Side-chain replacements in a minibinder for a PTS EIIA domain

The target is a PTS EIIA type-4 domain-containing protein from Erysipelotrichales.

Target sequence: MKILLLSHGMFARELVNSCMFIVQNAIEIEAICLDEEGIDKFSKKLNSYLNKNKDSSILFFCDLKHGSPYNQLLINLLTNEVKDYRIISGMNLPMLLQAITMREVTKDLNEIAIKVNEAGIEGVCLDEQEE

Starting binder, 73 residues: SAERAAMIKRIRELAPTLRQLVEEKKDDPRAADTVNISRQVLDIVENLVEGETLEEAEMPFGLMQVLVEALQQ

A model of the two together, with the target as the first chain:
């Protein structure tokens, strides 16, 4: 299973960097960032990735559901032959860490995506205050 | 199938609305990426032919609805 992070600006890259700081053997994790070069260049990088990995299972992470990176991903998936994928939005570090753990345990992408989503939700916690 | 055909019809009915919104917003720099994405979707759906292997019509329709909402703001 492969992992691709997509974001406005460098968030996806830096999230991968933070993950690599914690988990030293995290391989097959990539980031494509929508930056000042614009959506057309973003799309070309994304198409290159999808074509290269069309026979793989892919878990996509997006920063914002229906942000431009997310919408461009949907378009590019319509015109590519990737068949086994799942998309999670609102990405955070707990999600990425859980994905790395789960792909060592199972090859069921749907099960992985469900557990990753749960980990992301549980990773957002407002600490209780005393009185 | 009948479900696929019905969804393709709904896509064709929505396309003129999205096309009009793209024309209205084409010079707004705040909408540049959304306009670009909308043109890509319109090009895809205008090239739909009977028997194409586009397995799900629901995703293109859902995306068009989102893009219409985004451009109406």

All structures and binding changes described here are computed predictions, not lab measurements.

The first candidate carries I44->V, after which the binder is predicted to lose affinity relative to the start. In the binder's second helix, I44 only grazes the target's I75 and L78. Valine rests against L78 but no longer reaches I75, so the shorter side chain may cover less of this nonpolar patch. The start remains the working design.

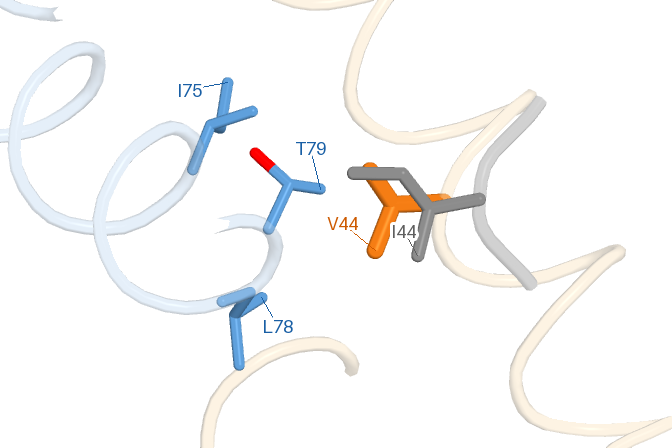
I44->V near target I75, L78 and T79, with the old side chain gray, the new one orange and target residues blue. Each close-up shows one of several predicted models, with close polar atoms joined by dashes; the text goes by what most predictions agree on, which may be fewer bonds.

With M59->Y, affinity is expected to fall sharply. M59, in the binder's third helix, lies against the target's L74 and L78, and with tyrosine the binder has no reliable placement. A flexible methionine may fit those leucines in a way that a rigid ring cannot.

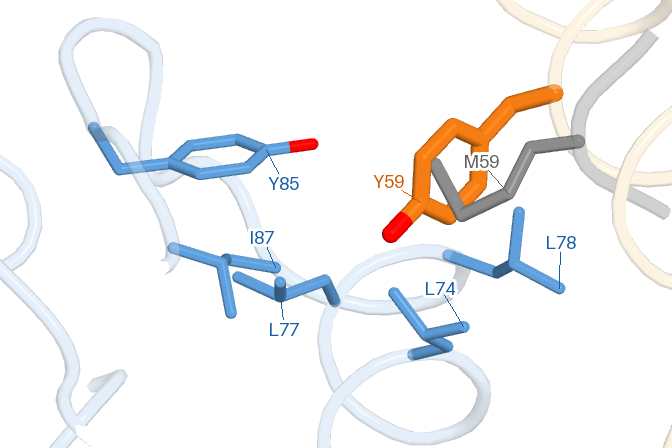
M59->Y beside target L74, L77, L78, Y85 and I87.

For predicted binding, V41->I + I44->R is very harmful. Both positions face the target's I75 from the second helix, and the candidate's pose is uncertain. Extra bulk at 41 or a charge beside nonpolar residues at 44 could be responsible, but the pair does not separate them.

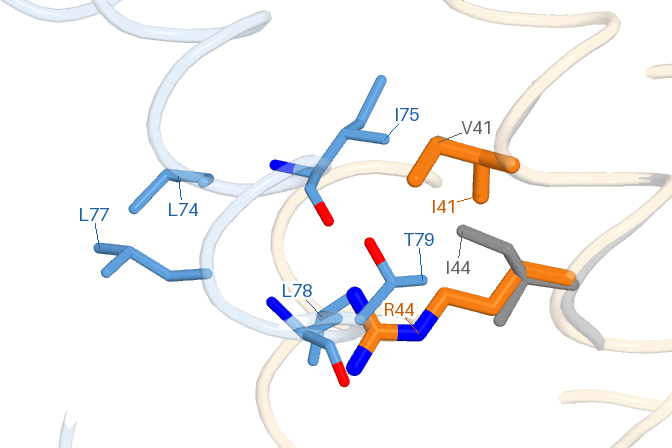
V41->I + I44->R laid onto the working design's pose, with target L74, I75, L77, L78 and T79.

L63->H is predicted to impair binding severely. L63 reaches from the third helix to the target's N71 and I75, whereas the histidine version yields no dependable complex. A polar ring is likely a poor substitute for leucine's hydrocarbon surface.

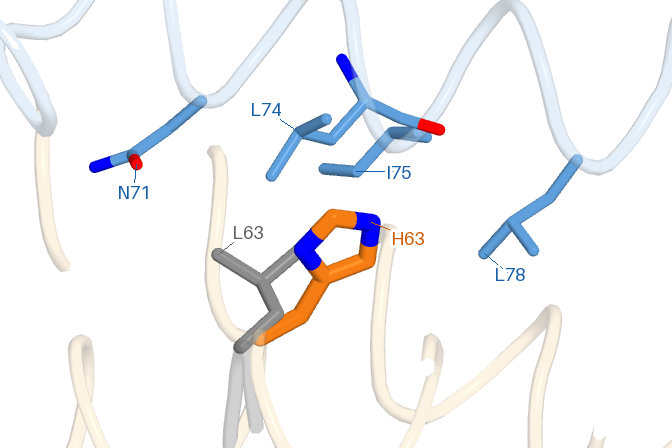
L63->H overlaid on the working design's pose, with target N71, L74, I75 and L78.

Modelling D33->E + N36->M suggests much poorer binding. Both original residues, early in the second helix, touch the target's I39, and N36 also hydrogen bonds to the target's D40. Methionine cannot donate such a bond, though with two replacements and an unsettled pose the cause stays open.

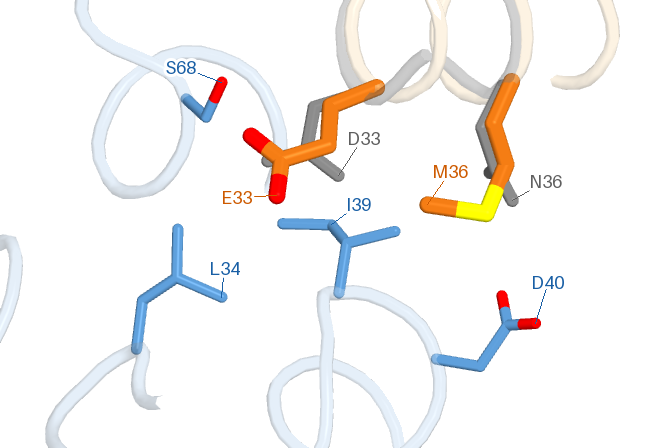
D33->E + N36->M laid onto the working design's pose, with target L34, I39, D40 and S68.

After A70->Q, the binder is expected to gain affinity. A70, in the third helix, has no consistent contact with the target, while glutamine hydrogen bonds to the backbone of H66 in a target loop. Its length and amide tip appear to reach a partner unavailable to alanine. This becomes the working design.

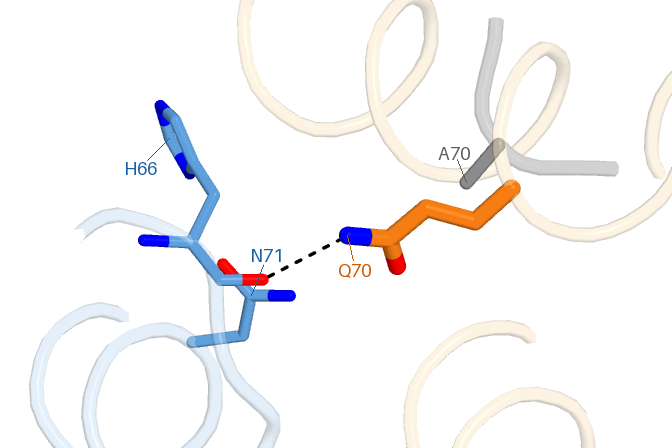
A70->Q beside target H66 and N71.

With R19->K, predicted affinity stays about the same. Position 19 is in the first helix, where neither residue keeps contact with the target, and the positive charge is preserved. A hydrogen bond appears elsewhere, between binder Q70 and target N71, without a clear benefit. The working design keeps R19.

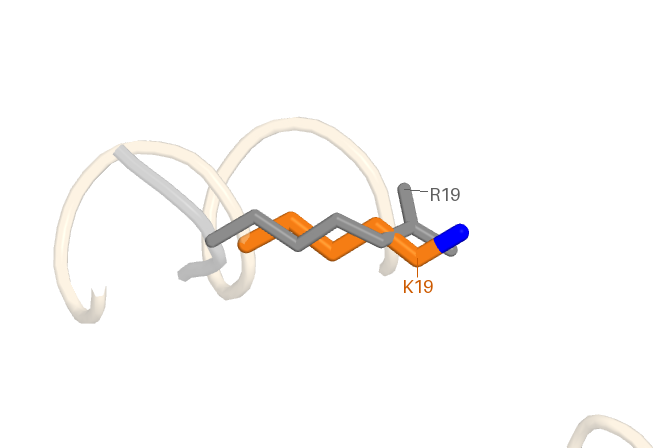
R19->K, with no target residue close enough to draw.

L63->Y is computed to be very harmful to binding. Leucine's fit against the target's N71 and I75 gives way to an uncertain pose. Since histidine fares similarly, this site seems to prefer an aliphatic side chain to a flat ring with polar atoms.

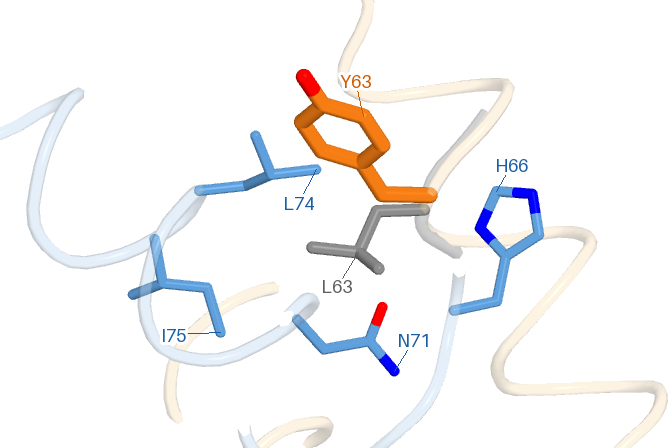
L63->Y beside target H66, N71, L74 and I75.

Q40->Y + Q70->T is expected to weaken binding greatly. Q40, in the second helix, hydrogen bonds to the target's Q72 and leans on its I75, while binder Q70 bonds to the backbone of target H66. The candidate cannot be placed reliably. Tyrosine may be too bulky and threonine too short, but neither is tested alone.

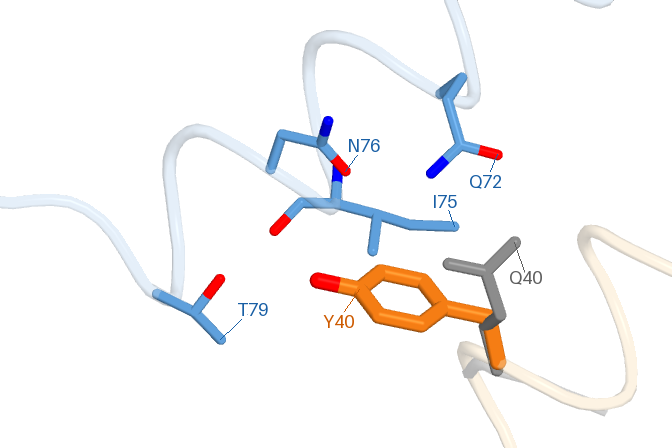
Q40->Y overlaid on the working design's pose, with target Q72, I75, N76 and T79.

The prediction for Q70->G suggests poorer binding. Glycine loses the hydrogen bond to the backbone of target H66 and offers no lasting contact in exchange. It also tends to loosen helices, which could add to the cost. Q70 stays.

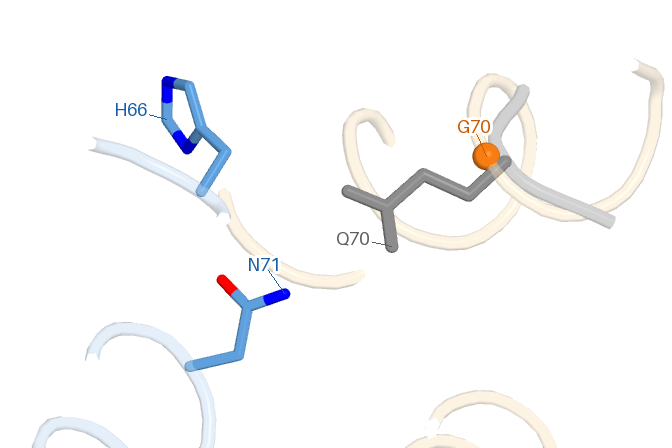
Q70->G beside target H66 and N71.

After Q40->N, the binder is predicted to show a large loss in affinity. Where glutamine meets the target's Q72 and I75, asparagine leaves the whole pose in doubt. It has the same amide on a chain one carbon shorter, so reach seems to matter here.

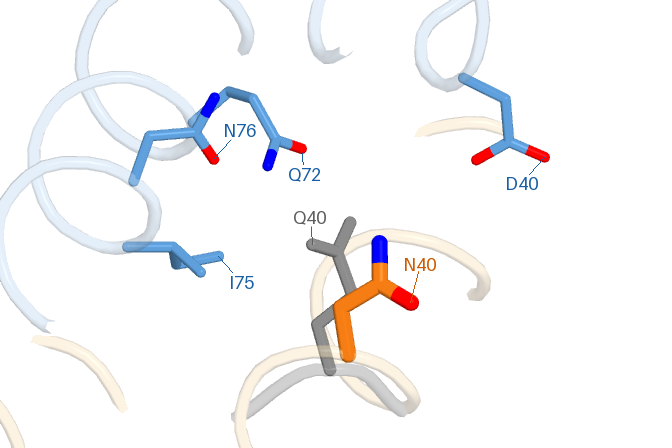
Q40->N beside target D40, Q72, I75 and N76.

With E56->K, affinity is expected to increase. E56, in the third helix, makes no steady contact, and lysine just brushes the target's L78. So light a touch hardly explains the gain. Reversing the charge might suit an acidic target that has E81 in a loop just beyond that leucine. K56 joins Q70 in the working design.

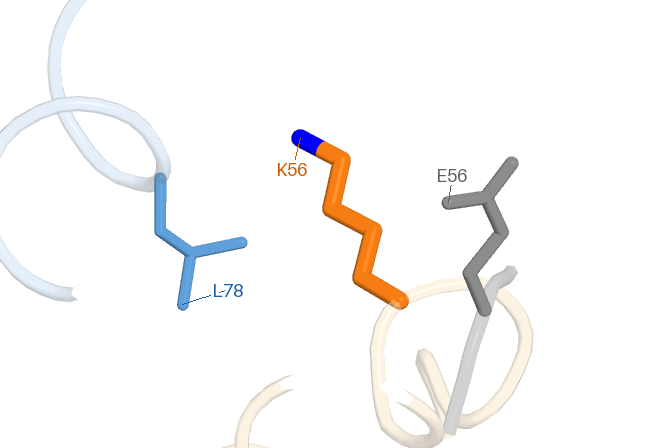
E56->K beside target L78.

For modelled binding, V66->R is strongly detrimental. The binder's V66, in the third helix, sits against the target's H66. Arginine keeps that contact and adds a hydrogen bond, so the contacts alone do not account for the loss. Confining a long, charged side chain may cost more than the bond returns.

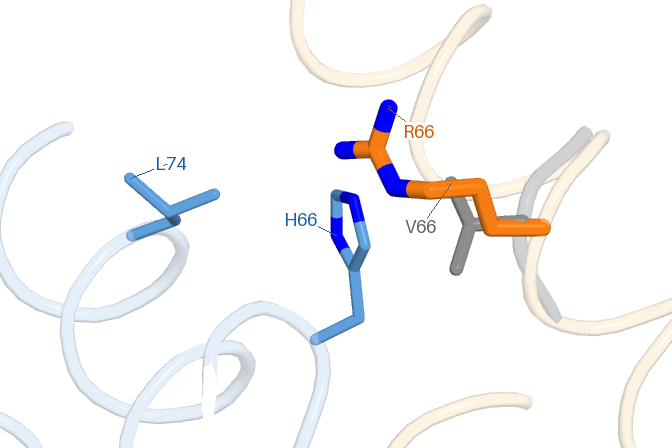
Binder replacement V66->R beside target H66 and L74.

V41->A + P60->L is predicted to improve binding greatly. In the working design, P60 only skims the target's L78, whereas leucine settles against it. Alanine at 41 gives up most of valine's contact with target I75. Along the second helix, binder D33 shifts from target I39 to S68, binder I37 gains target Q72, and binder I44 gains target T79.

Removing a proline may steady the third helix, and a smaller residue at 41 may let the second seat more closely, but the credit cannot be divided. Both replacements enter the working design.

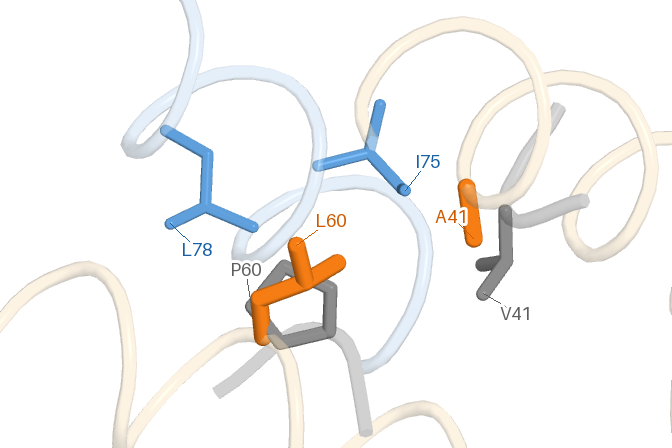
V41->A + P60->L beside target I75 and L78.

Modelling M59->W + L60->W points to much poorer binding. Position 59 keeps target L74 but trades L78 for Y85, and position 60 adds target I75 to L78. Meanwhile, binder I44 loses both I75 and L78, and binder D33 moves from target S68 back to I39. The two large rings together seem to displace existing packing.

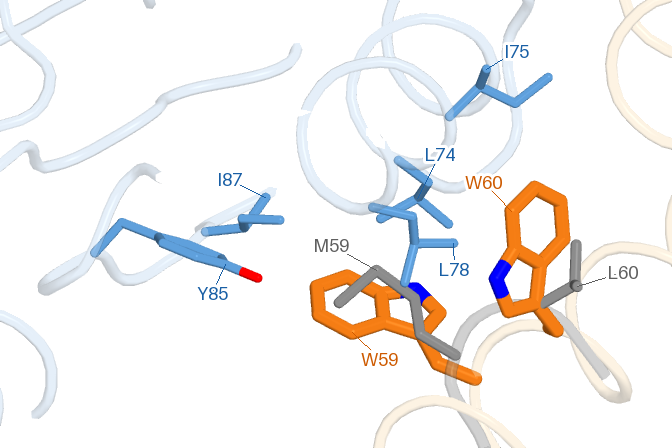
M59->W + L60->W beside target L74, I75, L78, Y85 and I87.

After I37->W, the binder is expected to have far lower affinity than the working design. I37, in the second helix, nestles among the target's I39, S68, N71, Q72 and I75. Tryptophan hydrogen bonds to Q72 but gives up I75. Binder D33 also loses target S68, and binder N36 loses target I39 and its bond to D40. The ring plausibly wedges this end of the helix away.

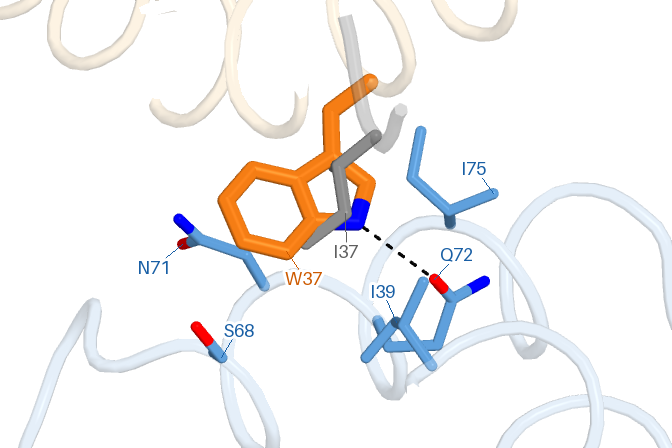
I37->W among target I39, S68, N71, Q72 and I75.

With I37->Y + Q40->N, predicted affinity drops steeply. Tyrosine hydrogen bonds to the backbone of target S68 but loses I75, while asparagine keeps target I75 and loses the bond to Q72. Binder D33 and N36 shed the same contacts as with tryptophan, again suggesting crowding. Q40->N is already predicted to be very damaging alone, so tyrosine's share is unknown.

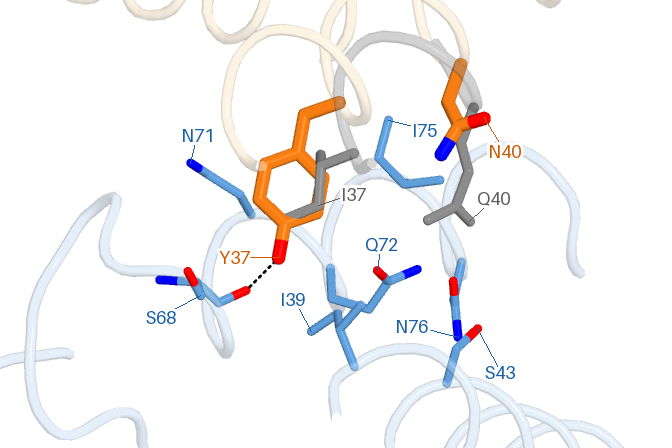
I37->Y + Q40->N among target I39, S43, S68, N71, Q72, I75 and N76.

The best design overall carries V41->A + E56->K + P60->L + A70->Q. It is predicted to bind far better than the start, and its interface is modelled with confidence.

Final sequence: SAERAAMIKRIRELAPTLRQLVEEKKDDPRAADTVNISRQALDIVENLVEGETLEKAEMLFGLMQVLVEQLQQ

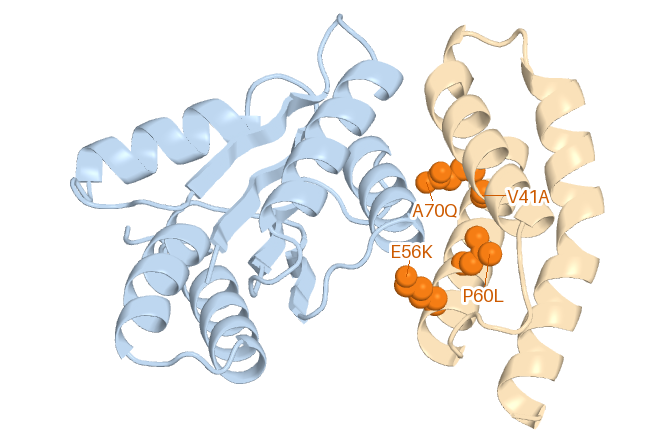
The whole final complex, with the target pale blue, the binder pale orange and side chains that differ from the start as orange spheres.

The predictions favor a binder that covers the target's helical L74, I75 and L78 with nonpolar, nonaromatic side chains. I37 and I44 supply these from the second helix, and M59, L60 and L63 from the third. Leucine at 60 is favored together with a small alanine at 41, and the compact V66 suits the target's H66.

Around that core, they favor polar side chains with the right reach. Binder N36 hydrogen bonds to target D40, binder Q40 to target Q72, and binder Q70 to target N71 and the H66 backbone, while binder D33 rests on target S68. In the final model, binder K56 lies along target L78 and bonds to the backbone of target N80.

The predictions argue against rings at binder positions 37, 59 and 63, a shorter side chain at 40, 44 or 70, and arginine at 66. They also caution against judging a replacement by a new hydrogen bond, especially when the side chain that makes it disturbs its neighbors' contacts.